Substitutions in a minibinder against an Aeribacillus thioredoxin-like protein

The target is a thioredoxin-like fold domain-containing protein from Aeribacillus.

Target sequence: MDLIQTMTKDLPWLNVPKNGHDFPSSNRLLFYFWSISCPYCSELTDQLLEETVNLETFHVIAVHVPYTAEEKSLELVKTRVEEKKITIPVVLDQNYEIAQSFGIQGIPAFCLVNQQMKKELLTMGEEGFHKMMKKIKQLK

Starting design, a 68-residue minibinder: MEEIKRLMEEFYEELRRDGFSEEQVEDAAEYLNGAVKLYGDDPEALLRQYRQAREYAEKKARERAAAQ

Predicted complex (target, then binder):
Amino acid sequence: MDLIQTMTKDLPWLNVPKNGHDFPSSNRLLFYFWSISCPYCSELTDQLLEETVNLETFHVIAVHVPYTAEEKSLELVKTRVEEKKITIPVVLDQNYEIAQSFGIQGIPAFCLVNQQMKKELLTMGEEGFHKMMKKIKQLK
Amino acid sequence: MEEIKRLMEEFYEELRRDGFSEEQVEDAAEYLNGAVKLYGDDPEALLRQYRQAREYAEKKARERAAAQ
């Protein structure tokens, strides 16, 4: 997980375990890129949480990408995360470096990373969500 | 660049014709400028953001009305 720590250095986190964000490298990571200003993200977040709640070989990380200046506020994002009952770890990508390094072209976006920290699948939008959920079911 | 600016101006004119206030157009512009920062000045990527920018401006207007 040194890559995750390096990538997120000095960025705020929500819903992180008290002893830090320990994501074992033996599991796959699903990165979910979203924004509180994104109209479509609310429903897809609910579906994502429902479909991933029982996965033992995946860790889901939400990456909040601020489209507007007010969305860089930790307090605003925290309030919306609590209202939506989002319980997975959320990192605030305040400087856009995470989103840009993954090469996303729109939100919502979904990137599956394998155990060698290489991207396996990058999708976006509602069609991309369904494609990613199908991929994850196949990988159990 | 000039194509991106023209496309955005055409979109803002469309919003005004649809009855959006100048405040709402400014909200939509802020959203699209964020998209340009994230994805670059690709016209295809910009066009994909129009629906979300419109809906964002509508959401902000509802939030302002509810705060009264």

Every structure and effect described here is predicted, and none rests on a binding measurement.

With R48Y introduced into the starting design, which is the first template, predicted affinity holds about steady. Arg48, on the binder's third helix, only grazes the target's Gln105 and Met124. Tyrosine reaches the target's Tyr40 and Met124 and hydrogen bonds to the backbone of Ile107. Elsewhere, binder Ala35 gains contact with target Tyr67, while binder Leu38 loses target Val65. The added contacts bring no clear benefit, and the template keeps arginine.

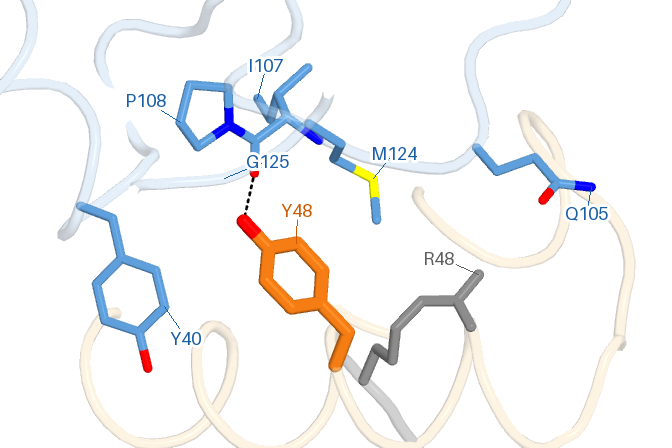
R48Y near target Tyr40, Gln105, Ile107 and Met124, with the old side chain in gray, the new one in orange and target residues in blue. Only one of the repeated predictions is pictured each time, with dashes for its possible hydrogen bonds; the text follows the consensus of the predictions, so the two can differ.

Scoring Q52N suggests poorer binding to the target. Gln52, also on the third helix, lies against the target's Pro39 and Tyr40 and hydrogen bonds to its Ile107 backbone. Asparagine offers the same amide on a chain one carbon shorter, and may not reach far enough to fill this site. The mutant cannot be placed reliably on the target, so its contacts are unknown.

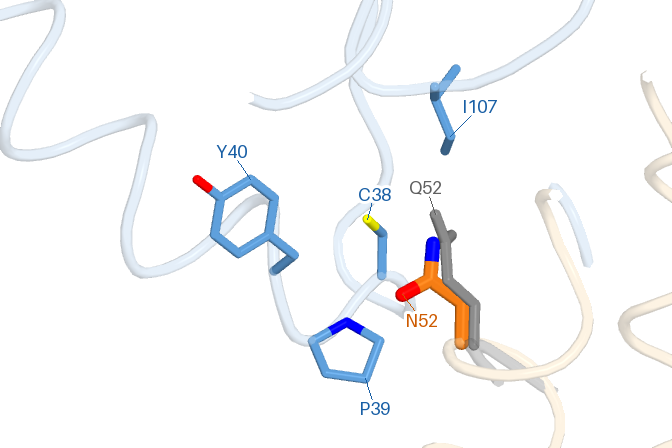
Q52N with target Cys38, Pro39, Tyr40 and Ile107.

For Q52R, the prediction is weakened binding relative to the template. Arginine puts a longer, positively charged side chain where glutamine meets the target's proline and tyrosine rings. The extra length or the charge could be hard to accommodate there, but the modelled binding mode is too uncertain to say which.

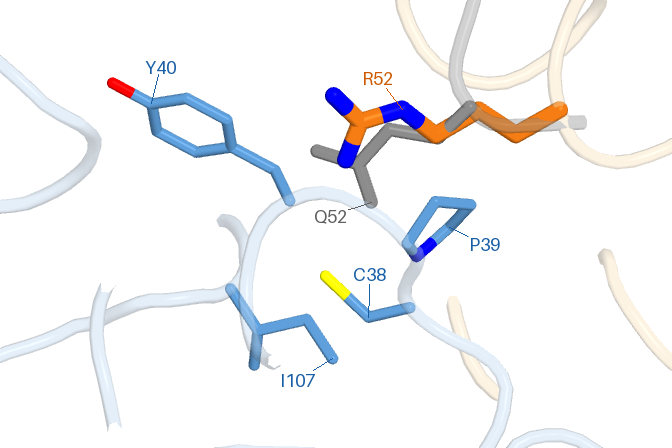
Q52R with target Cys38, Pro39, Tyr40 and Ile107.

With Q49K in place, computed affinity falls. Gln49, on the binder's third helix, makes only marginal contact with the target's Tyr67, Gln105 and Gly106, yet the lysine mutant yields no dependable complex. The loss of such light contacts hardly explains this. The new charge may be unwelcome beside these uncharged residues.

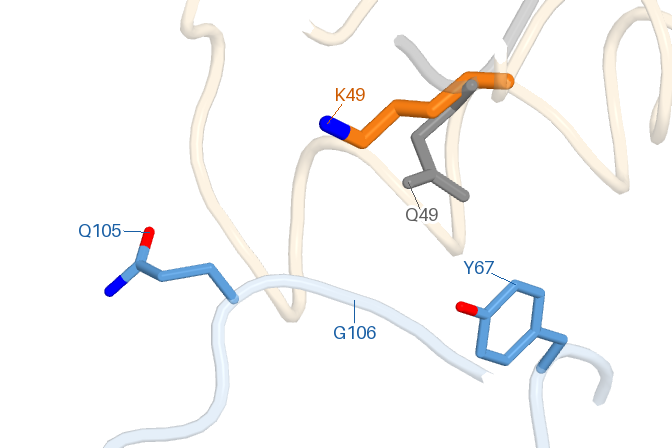
Q49K with target Tyr67, Gln105 and Gly106.

Modelling Y31M points to poorer binding. Tyr31, on the binder's second helix, rests against Ser37 and Tyr67, which belong to two different target loops. Methionine is hydrophobic but flexible and lacks a flat ring, so it plausibly covers this surface less well. Its position on the target is unresolved.

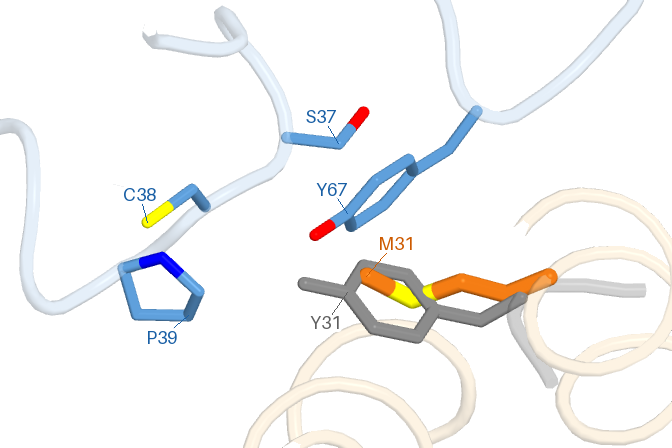
Y31M with target Ser37, Cys38, Pro39 and Tyr67.

Y56G is predicted to weaken binding relative to the template. Tyr56 extends from the binder's third helix to the target's Ser37 and Thr68. Glycine removes the side chain entirely and tends to destabilize helices. Either effect could explain why the mutant has no well-defined placement.

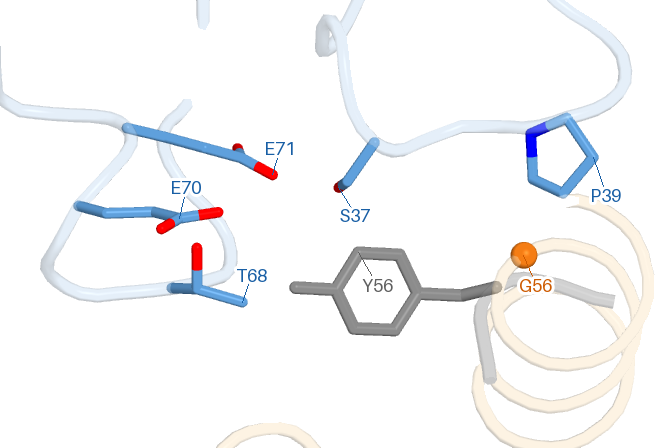
Y56G laid onto the earlier design's pose, with target Ser37, Pro39, Thr68 and Glu70.

Once Y31P is introduced, expected affinity drops. Proline gives up the aromatic surface that binder Tyr31 presents to target Ser37 and Tyr67. It also lacks the backbone NH needed for regular helical hydrogen bonding, so the second helix may be distorted as well. No trustworthy model of the complex emerges.

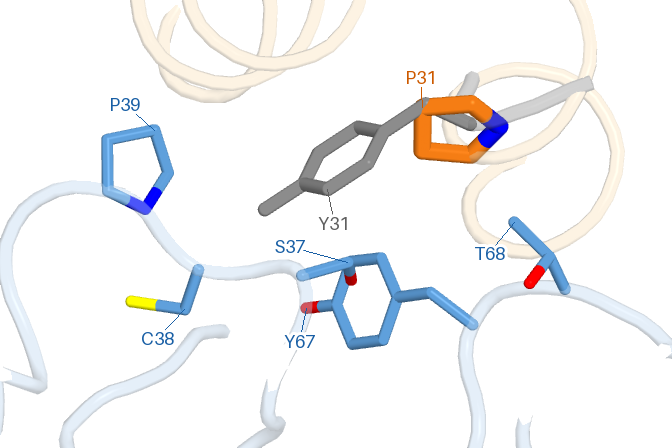
Y31P laid onto the earlier design's pose, with target Ser37, Cys38, Pro39, Tyr67 and Thr68.

Scoring Y31W suggests essentially unchanged binding. Tryptophan preserves the tyrosine's contacts with target Ser37 and Tyr67 and extends to Cys38. Taken with the methionine and proline mutants, this implies that an aromatic ring matters here and that the tyrosine hydroxyl is dispensable. The larger ring offers no clear advantage, so the starting design remains the template.

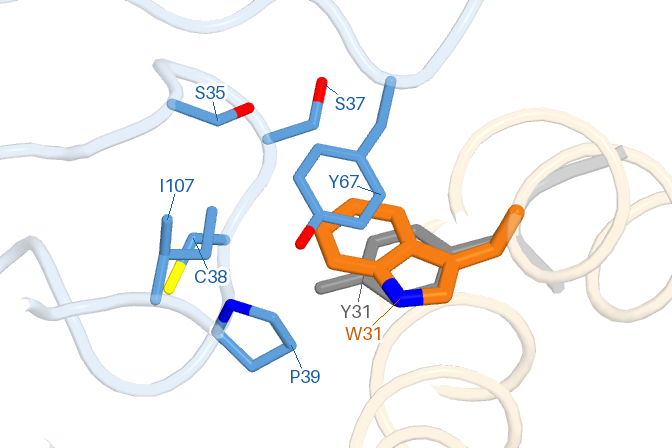
Y31W with target Ser37, Cys38, Tyr67 and Ile107.

For Q49H, predicted binding is greatly improved relative to the template. Where glutamine only brushes the target, histidine both lies against target Tyr67 and hydrogen bonds to it. A compact ring with polar nitrogens suits a tyrosine partner, and probably supplies a fit that flexible glutamine and lysine cannot. Two other binder residues also gain hydrogen bonds: Leu38 through its backbone to target Gln100, and Arg48 to the backbone of target Gln105. The benefit may therefore be spread across the interface. This mutant becomes the template.

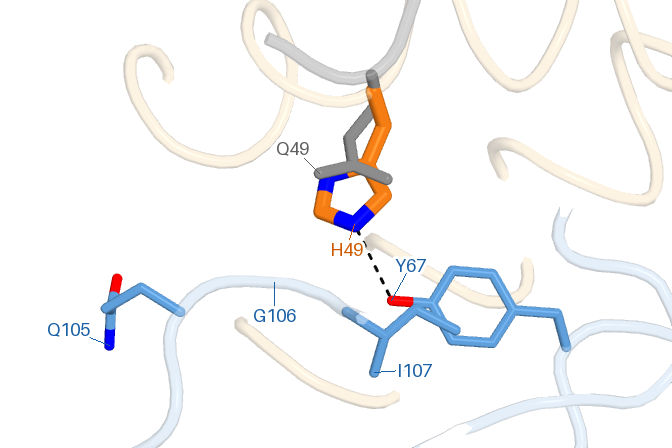
Q49H with target Tyr67, Gln105, Gly106 and Ile107.

With E30D added, modelled affinity rises. In the current template, Glu30 on the second helix touches target Thr68 and hydrogen bonds to the backbone of Ala69. Aspartate does the same, so the direct contacts do not explain the gain. Its shorter chain may hold the carboxylate more firmly or let the helix sit differently. Indeed, neighboring Tyr31 now also reaches the target's Cys38, Pro39 and Thr68, although binder Tyr39 loses its packing against target Tyr67 and binder Gln52 loses target Pro39. The new template carries both Q49H and E30D.

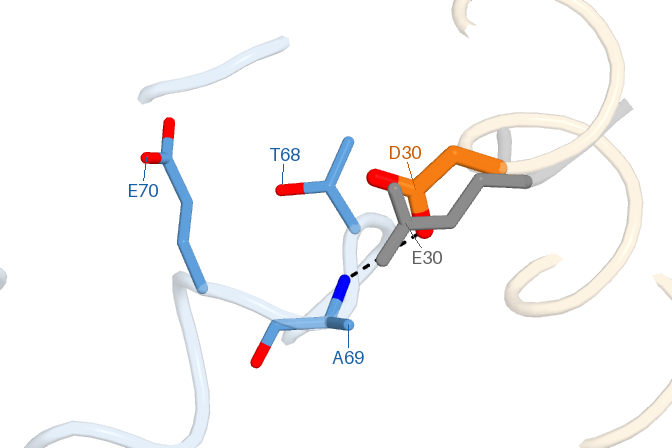
E30D with target Thr68, Ala69 and Glu70.

Modelling Y56T indicates much poorer binding. Threonine hydrogen bonds to the backbone of target Ser37 but gives up the tyrosine's packing against Ser37 and Thr68. Binder Gln52 regains target Pro39, while binder Tyr31 loses it, and a backbone-to-backbone hydrogen bond between binder Gly34 and target Tyr67 disappears. As with glycine, the likely problem is missing bulk, for which a new polar contact does not compensate.

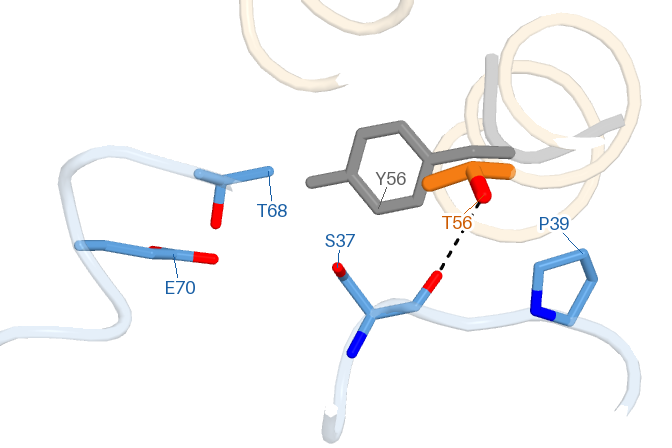
Y56T with target Ser37, Pro39, Thr68 and Glu70.

Y31R is predicted to weaken binding sharply relative to the template. By now binder Tyr31 spans the target's Ser37, Cys38, Pro39, Tyr67 and Thr68. Arginine replaces the ring with a flexible, charged chain on this uncharged patch, and the mutant cannot be positioned with any certainty. The result again suggests that length alone is no substitute for an aromatic ring.

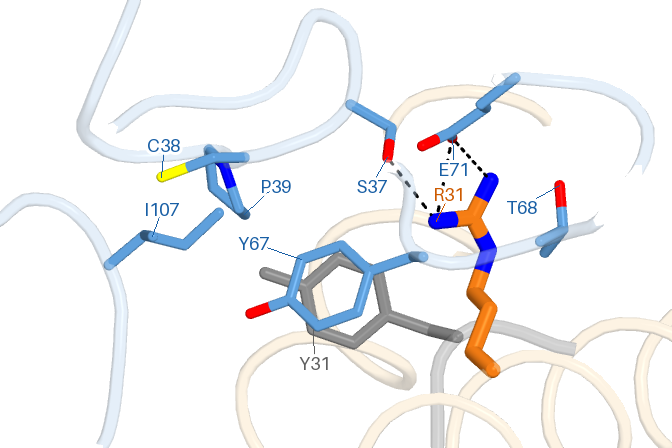
Y31R with target Ser37, Cys38, Pro39, Tyr67, Thr68 and Glu71.

With Q52M introduced, computed affinity stays about level. Methionine loses the glutamine's hydrogen bond to the target's Ile107 backbone, but keeps Tyr40 and adds Cys38 and Pro39. Binder Tyr39 regains packing with target Tyr67, whereas binder Tyr31 loses target Cys38 and Pro39 and the backbone bond from binder Gly34 breaks. Apparently a neutral side chain of similar length can trade the hydrogen bond for nonpolar contact. The template retains glutamine.

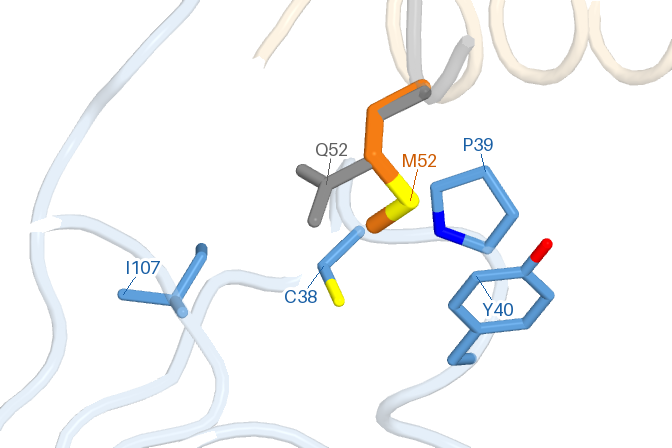
Q52M with target Cys38, Pro39, Tyr40 and Ile107.

Scoring Q52W suggests poorer binding. Tryptophan contacts target Pro39 and Tyr40, but it too loses the bond to Ile107, and it lacks methionine's contact with Cys38. The gains and losses at binder Tyr39, Tyr31 and Gly34 match those of the methionine mutant, so they cannot explain the difference. The rigid ring may simply be too bulky. Across these substitutions, position 52 seems to prefer a neutral, flexible side chain of medium length.

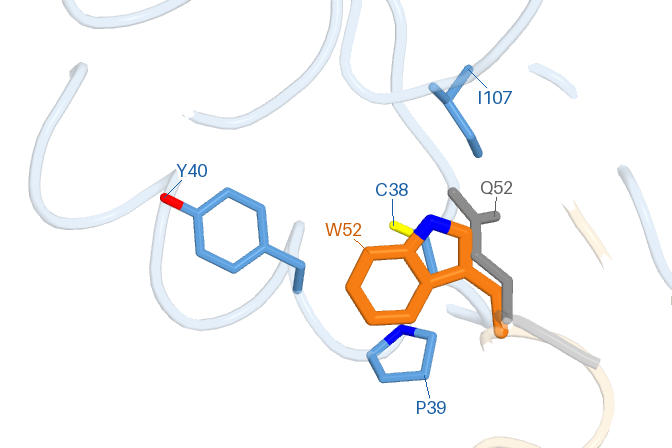
Q52W with target Cys38, Pro39, Tyr40 and Ile107.

For D30S, the prediction is far weaker binding than the template's. Binder Asp30 sits against target Thr68 and accepts a hydrogen bond from the Ala69 backbone. Serine can also hydrogen bond, but it is shorter and uncharged, and probably makes a poor replacement for the carboxylate. Where the mutant would bind is unclear.

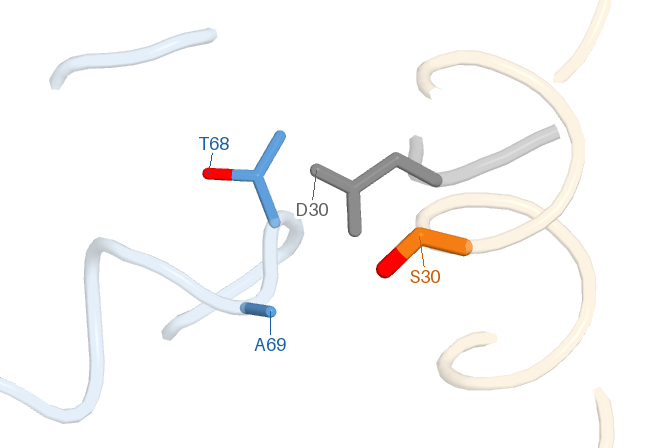
D30S laid onto the earlier design's pose, with target Thr68 and Ala69.

With D30Y in place, expected affinity falls steeply. Tyrosine brings a large ring to the spot where aspartate meets target Thr68 and Ala69, and its hydroxyl lies much farther from the binder's backbone than the carboxylate does. It seems unlikely to reproduce the hydrogen bond, though no reliable complex is available to confirm this.

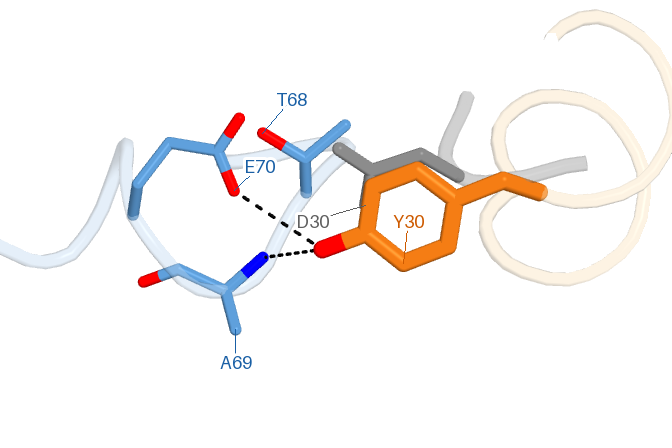
D30Y with target Thr68, Ala69 and Glu70.

Modelling A35L points to much poorer binding. Ala35, on the binder's second helix, is only just in contact with target Tyr67, and the leucine mutant finds no convincing placement. Since adjacent Gly34 bonds backbone to backbone with that tyrosine, the helix runs very close to the target here and probably leaves no room for leucine. A light contact need not mean there is space to fill.

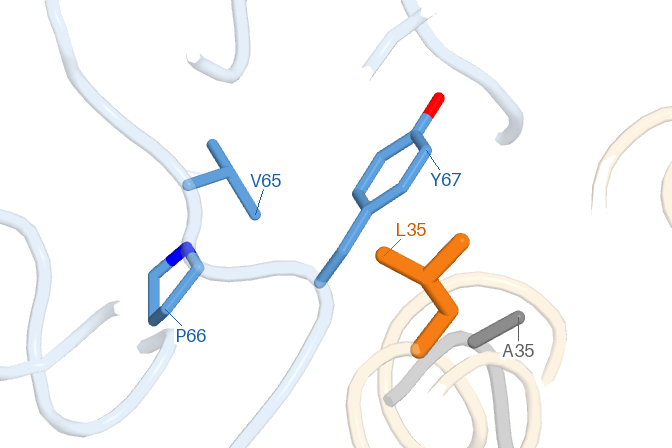
A35L with target Val65, Pro66 and Tyr67.

D30L is predicted to weaken binding severely relative to the template. Leucine resembles aspartate in its branching, but its side chain cannot hydrogen bond to the target's Ala69 backbone, and the modelled complex is again indeterminate. With serine and tyrosine also faring badly, the carboxylate shared by aspartate and glutamate appears to be what this position needs.

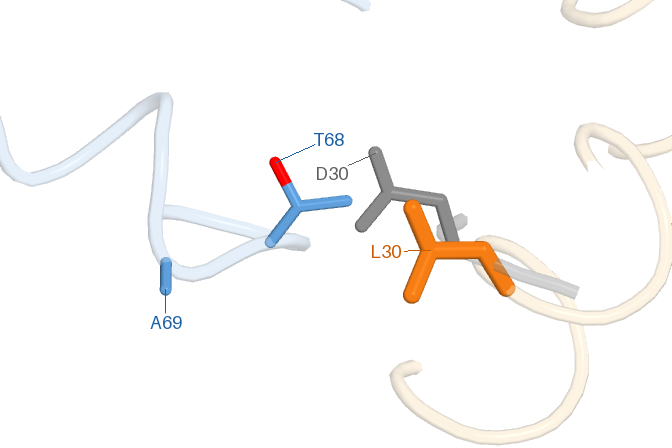
D30L with target Thr68 and Ala69.

With K37S introduced, predicted affinity rises markedly. Lys37, on the binder's second helix, touches target Tyr96 and hydrogen bonds through its backbone to target Gln100, but its positive charge sits close to target Lys72. Serine keeps the Tyr96 contact and removes that charge. The backbone bond from this position is lost, as is binder Leu38's contact with target Val65, so relief of repulsion is the likeliest source of the gain. This mutant becomes the template.

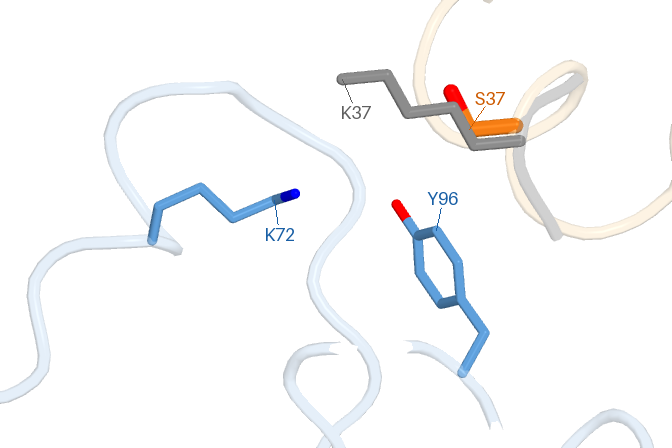
K37S with target Lys72 and Tyr96.

The best design overall carries E30D, K37S and Q49H. It is predicted to bind far better than the starting design, and its interface is modelled with confidence.

Final sequence: MEEIKRLMEEFYEELRRDGFSEEQVEDAADYLNGAVSLYGDDPEALLRHYRQAREYAEKKARERAAAQ

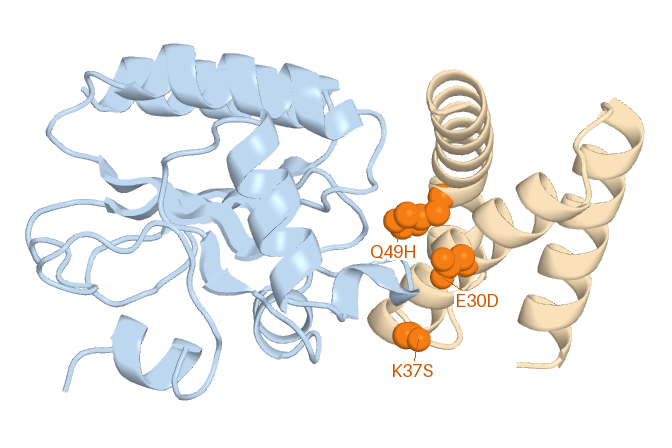
The final complex, with the target in pale blue, the binder in pale orange and the side chains that differ from the start as orange spheres.

The predictions favor a binder that surrounds the target's Tyr67 and covers the nearby stretch from Ser37 to Tyr40. Binder His49 and Tyr39 hydrogen bond to Tyr67, Tyr31 and Leu38 lie against it, and Gly34 bonds to its backbone. Position 49 does best with histidine, and position 31 needs an aromatic ring, either tyrosine or tryptophan. Position 56 favors the bulk of tyrosine against target Ser37 and Thr68. Position 30 wants a carboxylate, preferably aspartate, at the target's Ala69 backbone. Position 52 suits glutamine or methionine beside target Tyr40, while position 37 does better with small, neutral serine near target Lys72. Position 48 accepts arginine or tyrosine.

Other modelled contacts are untested by substitution. Binder Leu38 meets target Tyr96 and Gln100, binder Tyr39 reaches target Ile104 through Gly106, binder Glu55 lies against target Pro39 and Tyr40, and binder Lys60 forms a salt bridge with target Glu70.

The predictions argue against the positive side chains tried at binder positions 31, 37, 49 and 52, against shrinking Tyr56, and against losing the ring at 31 or the carboxylate at 30. They also disfavor a shorter or much bulkier residue at 52, and added bulk at 35, where the second helix runs close to the target.